Designing a nanobody against a VOC domain-containing protein

The target is a VOC domain-containing protein, or possibly one domain of it: MKNVTVSWFEIPVQNMERAIAFYETVFDCKLHRQQMGEIDMAWFPWDEAGKGAGGSLVKNDEFYLPSADGVQIYFSSENVDTEIAKVGKAGGKVLSPKKEIAPDIGFMALFMDTEGNRISLHSNQ

The binder, a nanobody numbered sequentially along its chain, starts as: QVQLVESGGALVQPGGSLRLSCAASGFTSRIKLIRWYRQAPGKEREWVAGMLVPGGLISYEDSVKGRFTISRDDARNTVYLQMNSLKPEDTAVYYCNVFAGPNYWGQGTQVTVSS

This is the structural model for those sequences.
């Protein structure tokens, strides 16, 4: 049976400094700025021993455009209220506050980041 | 203790080839981004080639495309830069850079392309 997984995710941004400030505030973390030619990146903290894919914010005006209508990324959280409570003050917009999906599935929330991307959160409590 | 050691720099004639190696040791975190840079005398350090390890994306600076190839030997924990059709303009100290959370740099290896 084939197992299909994500190996790397990318969140397109138009203003890297603004986007870094937003995600660092919302996730209470430090992003690591990196560059590869014309591709500007900010890497999320990523523990390869843990579960899930690593990823980055990415800026390259030719190919990376923010969208509210694109692919949904669900970030794992201990409690989505923690992140959602910070979104407004960080400059984003709460699209859906914490909502139970189902008793054995957990909770979700939605926000718009400062770049216009629609982003999801998931937690078990 | 993290170490990056470049080797393989030499004096070669125009049109010649060299393979640079960057031996990585002492990493406790997975290597995430691998880059080669070079610095010619009196000039700023410039990016030459890079590899995004998780997805395998490889990219090159325009002036080296088709001549240089970045590669990796996971078993030996070593990164290579194969340089073909060398030009005098390629003369520089070449540096290996590895991102594994912090960025790490080697001390460089000299490549000289001259008659």
């Amino acid at each position: 049976m084939k197992n299909v997984t994500v190996s790397w995710f990318e969140i397109p941004v138009q203003n890297m400094e603004r986007a870094i400030a937003f995600y660092e505030t919302v996730f209470d973390c430090k992003l690591h700025r990196q560059q590869m030619g014309e591709i500007d990146m900010a890497w999320f903290p990523w523990d390869e021993a843990g579960k899930g894919a690593g990823g980055s914010l990415v800026k390259n005006d030719e190919f990376y455009l923010p969208s509210a209508d694109g692919v949904q990324i669900y970030f794992s959280s201990e409690n989505v209220d923690t992140e959602i409570a910070k979104v407004g003050k960080a400059g984003g917009k709460v699209l859906s506050p914490k909502k139970e999906i189902a008793p054995d599935i957990g909770f979700m929330a939605l926000f718009m980041d400062t770049e216009g991307n629609r982003i999801s959160l998931h937690s078990n409590q | 203790q993290v170490q990056l050691v470049e080797s393989g720099g030499a004096l070669v004639q125009p049109g010649g080839s060299l393979r640079l190696s960057c031996a990585a040791s002492g990493f406790t975190s997975r290597i995430k981004l691998i880059r080669w840079y070079r610095q010619a005398p009196g000039k700023e350090r410039e990016w030459v080639a890079g590899m995004l390890v998780p997805g395998g994306l490889i990219s090159y600076e325009d002036s080296v495309k088709g001549r240089f190839t970045i590669s990796r030997d996971d078993a030996r924990n070593t990164v290579y830069l194969q340089m073909n059709s060398l030009k005098p303009e390629d003369t520089a100290v070449y540096y290996c850079n590895v991102f594994a959370g912090p960025n790490y740099w080697g001390q460089g290896t000299q490549v000289t392309v001259s008659s």

Every structure and outcome here is a model's prediction, not an experimental result.

I'm planning to introduce Lys32→Phe in the binder's CDR1. What happens to binding? Predicted binding decreases sharply. In the starting design, which is the current lead, Lys32 lies against the target's Trp43 and Trp46, whereas this candidate cannot be placed reliably on the target. An aromatic ring might seem a natural partner for tryptophans, but the site may need lysine's slender, flexible chain or its charge.

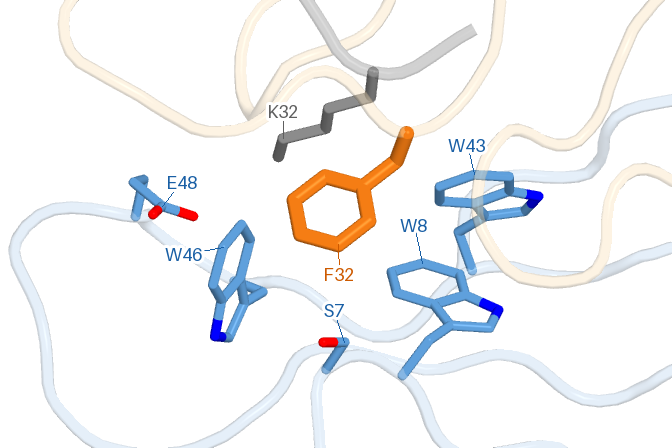
Lys32→Phe, with the old side chain in gray, the new one in orange, and target residues including Trp43, Trp46 and Glu48 in blue. Here and below, any dashes link polar atoms that lie close in one sampled model; the text goes by what most predictions agree on, which may be fewer bonds.

Does Leu52→Thr in CDR2 sacrifice binding strength? No, predicted strength is preserved. Leucine rests on the target's Trp8 and Trp43, while the smaller threonine only grazes its Met36 and Met41. The binder's Leu57 picks up a contact with target Ile39, which may offset the loss. With no clear gain, the substitution is not kept.

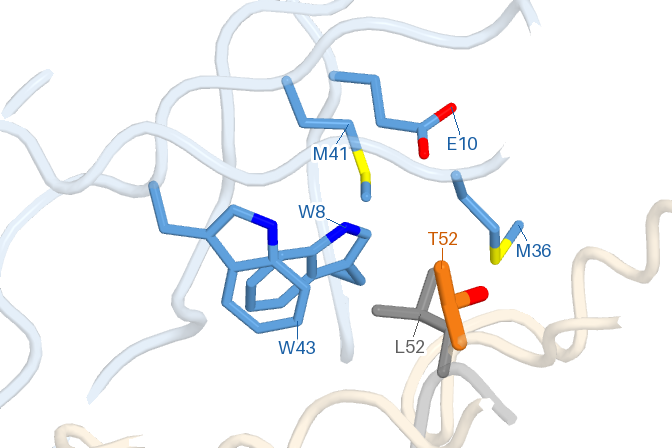
Leu52→Thr with target Trp8, Met36, Met41 and Trp43.

Would the Leu33→Ala variant outcompete the current lead for the target? No, it is predicted to lose by a wide margin. Leu33 in CDR1 sits against target Gln34, and trimming it to a methyl group leaves no dependable model of the complex. Its bulk probably fills space that the interface needs filled.

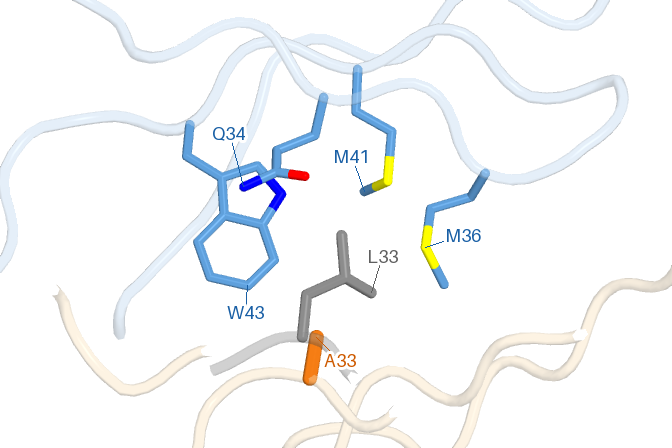
Leu33→Ala with target Gln34, Met36, Met41 and Trp43.

Is Ile31→Val in CDR1 positive, negative or null for affinity? Null, by prediction. Neither side chain keeps a consistent hold on the target. The binder's neighboring Arg30 loses a backbone hydrogen bond to target Glu48, apparently at little cost. Ile31 stays.

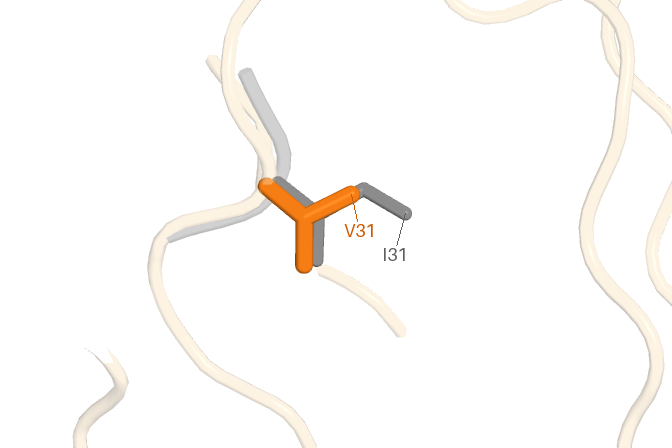
Ile31→Val, with no target residue close enough to be drawn.

Is binding lower or higher after Asn103→Asp in CDR3? Neither; it is computed to be essentially the same. Both residues hydrogen-bond to target Gln34, presumably because they are alike in shape and each offers an acceptor oxygen. The current lead keeps its asparagine.

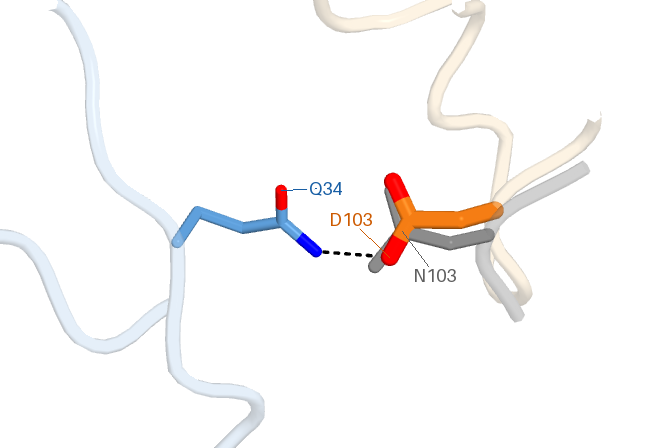
Asn103→Asp with target Gln34.

Is the combination of Ser29→Glu, Arg30→Gln, Ile31→Val and Leu57→Asp an upgrade? No, it is a large predicted downgrade. In the current lead's CDR1, Ser29 brushes target Glu48 and Arg30 forms a salt bridge with it, while Leu57 in CDR2 leans on target Met36. The candidate has no credible docked arrangement. Adding an acid and removing a positive charge near Glu48 could cause repulsion, and aspartate is a poor partner for methionine, but no single substitution can be blamed.

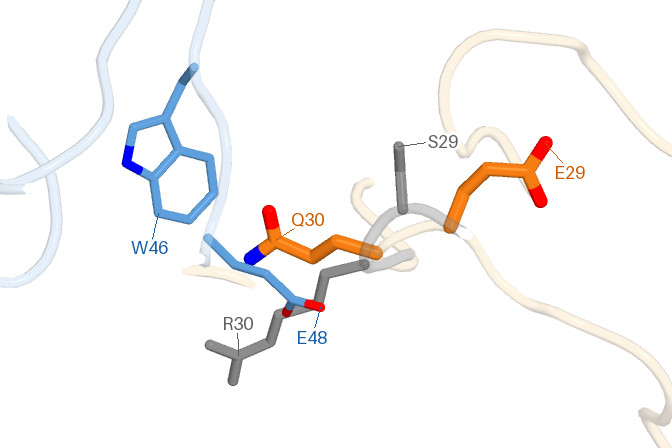
Arg30→Gln and Ser29→Glu with target Trp46 and Glu48.

Suppose I introduce Lys32→Met. What happens to binding? It is expected to decrease. Methionine resembles the lysine stem that lies along target Trp43 and Trp46, yet the binder's placement becomes uncertain. Since phenylalanine also loses here, lysine's charged tip probably contributes something that nonpolar contact cannot replace.

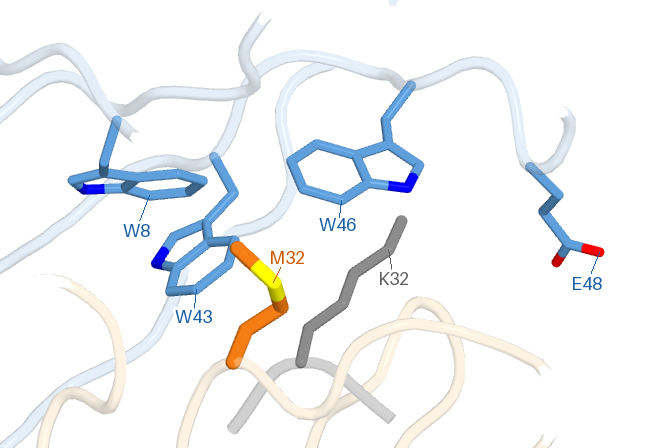
Lys32→Met with target Trp8, Trp43, Trp46 and Glu48.

Does Pro54→Ala in CDR2 sacrifice binding strength? Yes, modelled strength is sacrificed. The proline nestles against target Trp8 and Trp46, and with alanine no trustworthy complex emerges. Proline pairs well with aromatic faces and also stiffens a loop, so either property could be what is missed.

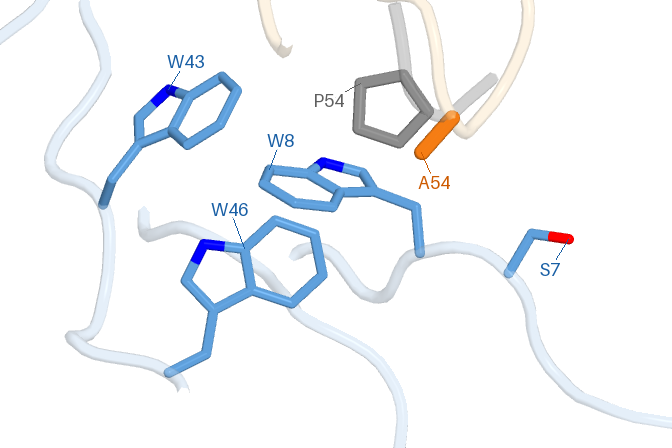
Pro54→Ala with target Trp8, Trp43 and Trp46.

Would a candidate carrying Arg30→Asp, Lys32→Phe, Leu33→Phe and Leu52→Arg outcompete the current lead? No, it is predicted to lose badly. The original CDR1 and CDR2 residues meet the target's Glu48, Gln34, Trp8, Trp43 and Trp46, and where their replacements would sit is unresolved. Lys32→Phe is very costly alone and might suffice to explain the result. An acid facing Glu48 and an arginine in a largely nonpolar spot may add to the harm.

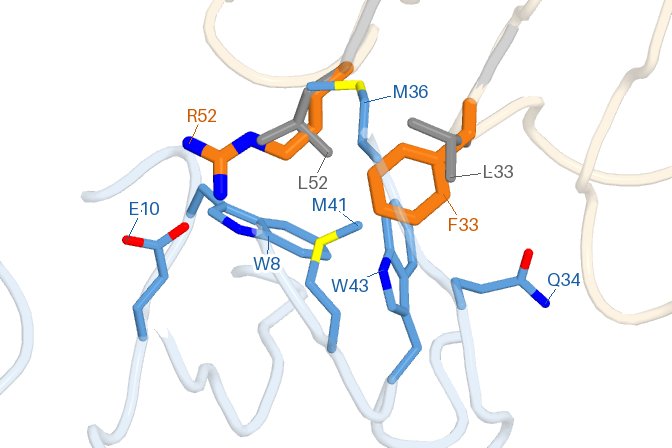
Leu33→Phe and Leu52→Arg, laid onto the earlier design's pose, with target Trp8, Gln34, Met36, Met41 and Trp43.

How does Gly101→Leu in CDR3 rate for affinity: positive, negative or null? Positive, according to the prediction. Glycine scarcely reaches target His32, whereas leucine settles against it. Covering the histidine with a nonpolar side chain is the likely benefit. This candidate becomes the current lead.

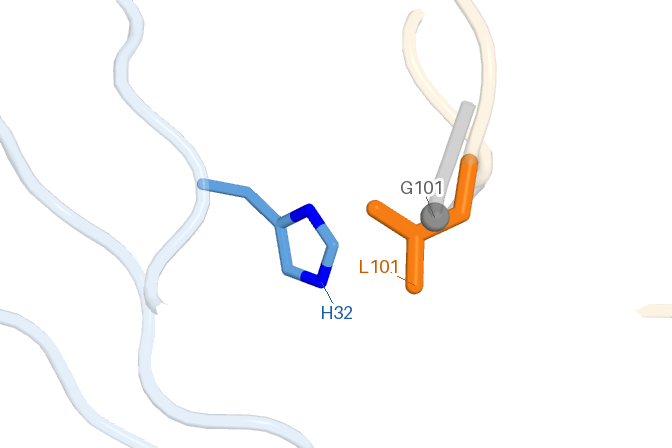
Gly101→Leu with target His32.

Is binding lower or higher after Phe99→Pro in CDR3? Much lower, as modelled. Phe99 presses on target Gln34 and Trp43, while the proline candidate finds no well-defined position. Proline removes the broad aromatic surface and restricts the backbone, and both changes could hurt.

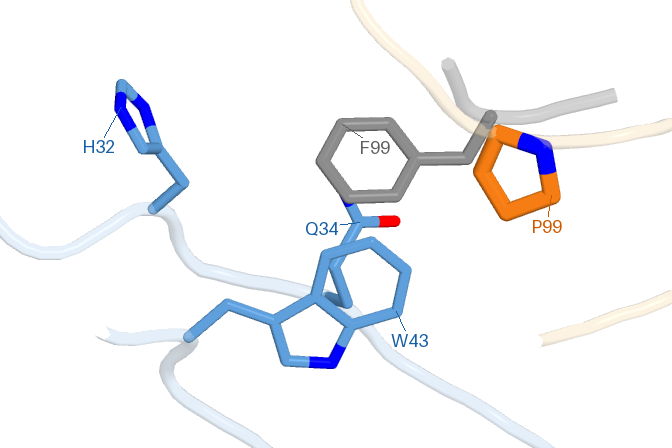
Phe99→Pro with target His32, Gln34 and Trp43.

Do Leu33→Asn, Arg35→Tyr, Pro54→Phe and Asn103→Ala together make an upgrade? No, they make a steep downgrade in predicted binding. In the current lead, Leu33 contacts target Gln34 and Met41, and Pro54 meets target Trp8, Trp43 and Trp46. Arg35 in CDR1 hydrogen-bonds to the target's Gln34 and the backbone of its Gln35, and Asn103 also bonds to that Gln34. The candidate yields no convincing complex. Nonpolar fit and hydrogen bonding change together, so their costs cannot be separated.

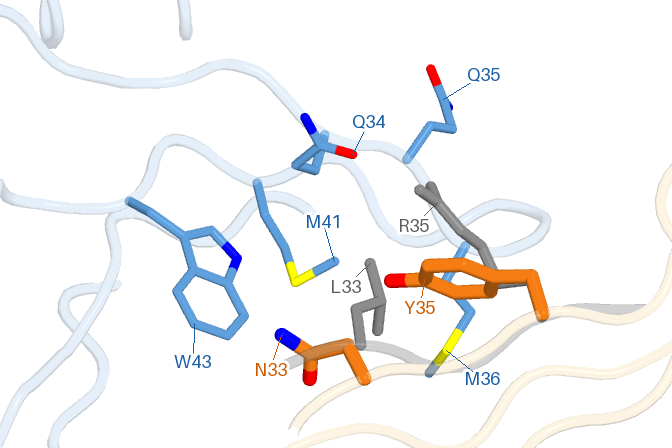
Arg35→Tyr and Leu33→Asn, laid onto the earlier design's pose, with target Gln34, Gln35, Met36 and Met41.

What happens to binding if I introduce Leu33→Ile? Computed binding decreases. Isoleucine still touches target Gln34 but trades target Met41 for Trp43, and the binder's Leu52 loses its own contact with that tryptophan. Moving the branch closer to the backbone seems enough to disturb the fit.

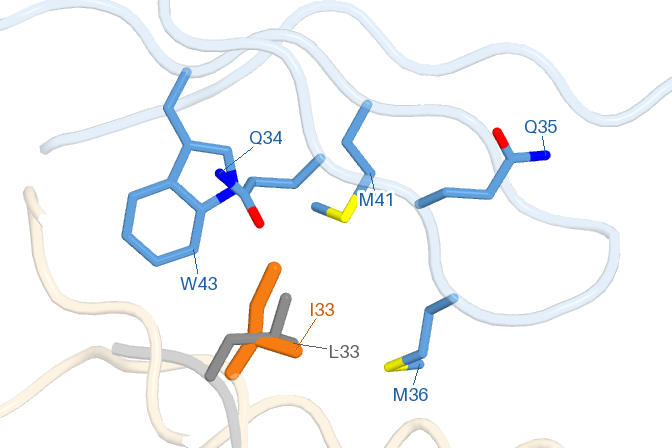
Leu33→Ile with target Gln34, Met41 and Trp43.

Does Leu33→Phe on its own sacrifice binding strength? Yes, a great deal of predicted strength is lost. The ring reaches target Gln34, Gln35, Met36 and Trp43 but gives up Met41, and the binder's Pro54 parts from target Trp43. Wider contact need not mean a better fit. Alongside alanine and isoleucine, this suggests that the position needs leucine's particular size and shape.

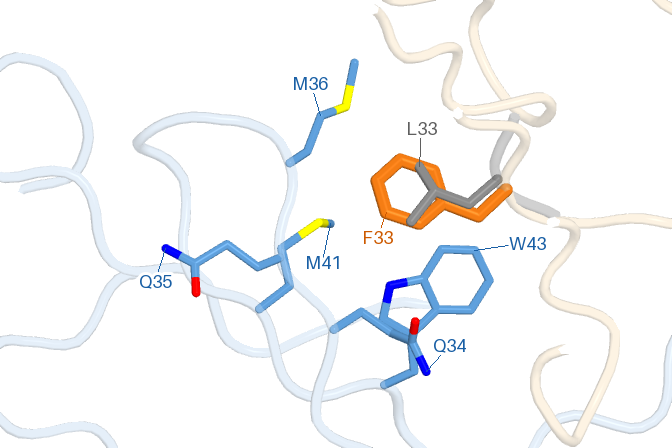
Leu33→Phe with target Gln34, Gln35, Met36, Met41 and Trp43.

Would the Phe99→Trp variant outcompete the current lead? Yes, the prediction is that it would. Tryptophan retains the contacts with target Gln34 and Trp43 and extends to target His32. Elsewhere, the binder's Lys32 comes away from target Trp46, and its Asn103 loses the hydrogen bond to target Gln34. The larger aromatic surface appears to outweigh those losses, and Trp99 joins Leu101 in the current lead.

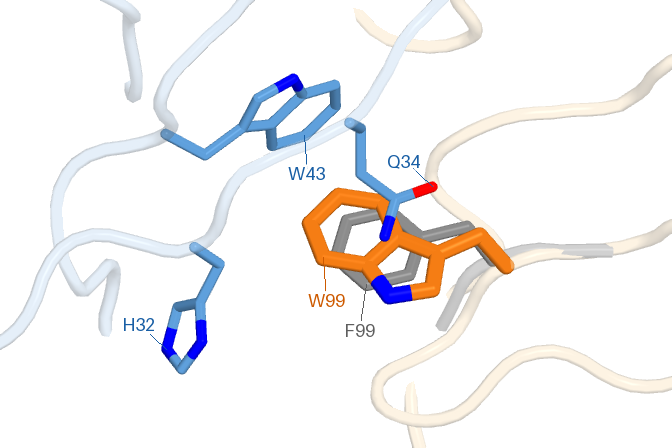
Phe99→Trp with target His32, Gln34 and Trp43.

Is Arg30→Ile in CDR1 positive, negative or null for affinity? Null, as computed. In the current lead, Arg30 simply rests against target Glu48 without a salt bridge, and isoleucine does likewise. The charge therefore seems dispensable in this setting, though the substitution is not carried forward.

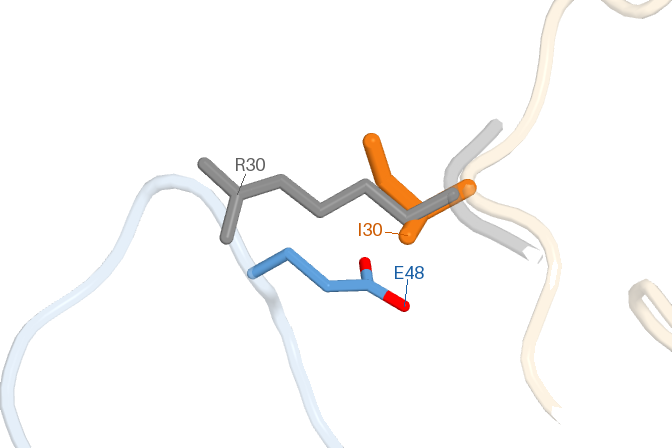
Arg30→Ile with target Glu48.

Is binding lower or higher after Leu52→Ile? Neither; predicted binding is about the same. Isoleucine preserves leucine's contacts with target Trp8 and Trp43 and adds target Met36 and Met41, to no evident benefit. As with threonine, the position appears to tolerate a modest change of shape. The current lead is unchanged.

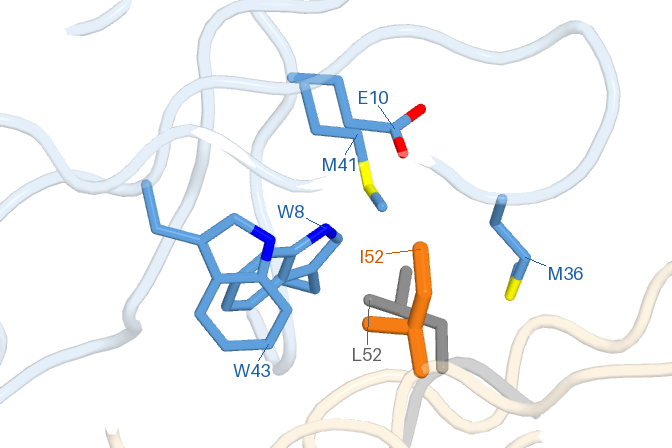
Leu52→Ile with target Trp8, Met36, Met41 and Trp43.

Is combining Leu52→Ile, Leu57→Val and Ser59→Trp in CDR2 with Leu101→Asp in CDR3 an upgrade? Yes, a predicted upgrade. Ser59 only skims target Met36, whereas tryptophan spreads over a hydrophobic patch formed by the target's Met36, Ile39 and Phe63. Ile52 stays on target Trp8 and Trp43, position 57 has no lasting contact before or after, and Asp101 gives up leucine's hold on target His32. The binder's Arg30 gains contact with target Trp46, while its Lys32 loses a salt bridge to target Glu48. Trp59 is a plausible source of the gain, but it is never tested alone, so the credit belongs to the set. All four substitutions are kept.

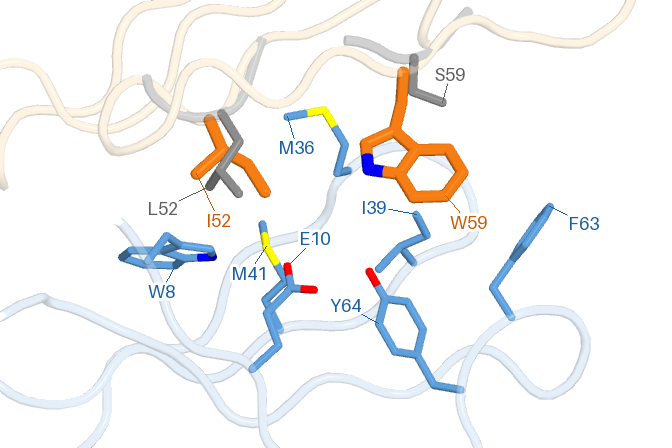
Leu52→Ile and Ser59→Trp with target Trp8, Met36, Ile39, Met41 and Phe63.

The best design overall carries Leu52→Ile, Leu57→Val, Ser59→Trp, Phe99→Trp and Gly101→Asp, and is predicted to bind far better than the starting nanobody. Its sequence is: QVQLVESGGALVQPGGSLRLSCAASGFTSRIKLIRWYRQAPGKEREWVAGMIVPGGVIWYEDSVKGRFTISRDDARNTVYLQMNSLKPEDTAVYYCNVWADPNYWGQGTQVTVSS

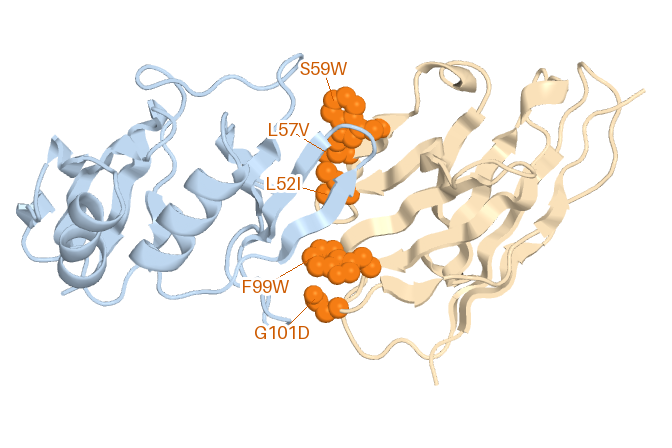
The whole final complex, with the target in pale blue, the binder in pale orange and the side chains that differ from the start as orange spheres.

What does this target want from a binder? The predictions favor well-fitted nonpolar side chains over its tryptophans and methionines. On the binder, that means leucine at 33 against target Gln34, Met41 and Trp43, proline at 54 against the target's tryptophans, and lysine at 32 along target Trp43 and Trp46. They also favor a large aromatic at 99, preferably tryptophan, spanning target His32, Gln34 and Trp43. The best design adds Trp59 over target Met36, Ile39 and Phe63, and retains Arg35's hydrogen bonds to target Gln34 and Gln35 and framework Trp47 against target Met36 and Gly37, although none of these is tested in isolation.

Binder positions 30, 31, 52 and 103 tolerate the single substitutions tried, and leucine at 101 helps but is absent from the best design. The predictions argue against replacing Lys32 with a nonpolar residue, resizing or reshaping Leu33, trimming Pro54 to alanine, or putting proline at 99. More tentatively, since the evidence comes only from combinations, they discourage acidic residues next to target Glu48.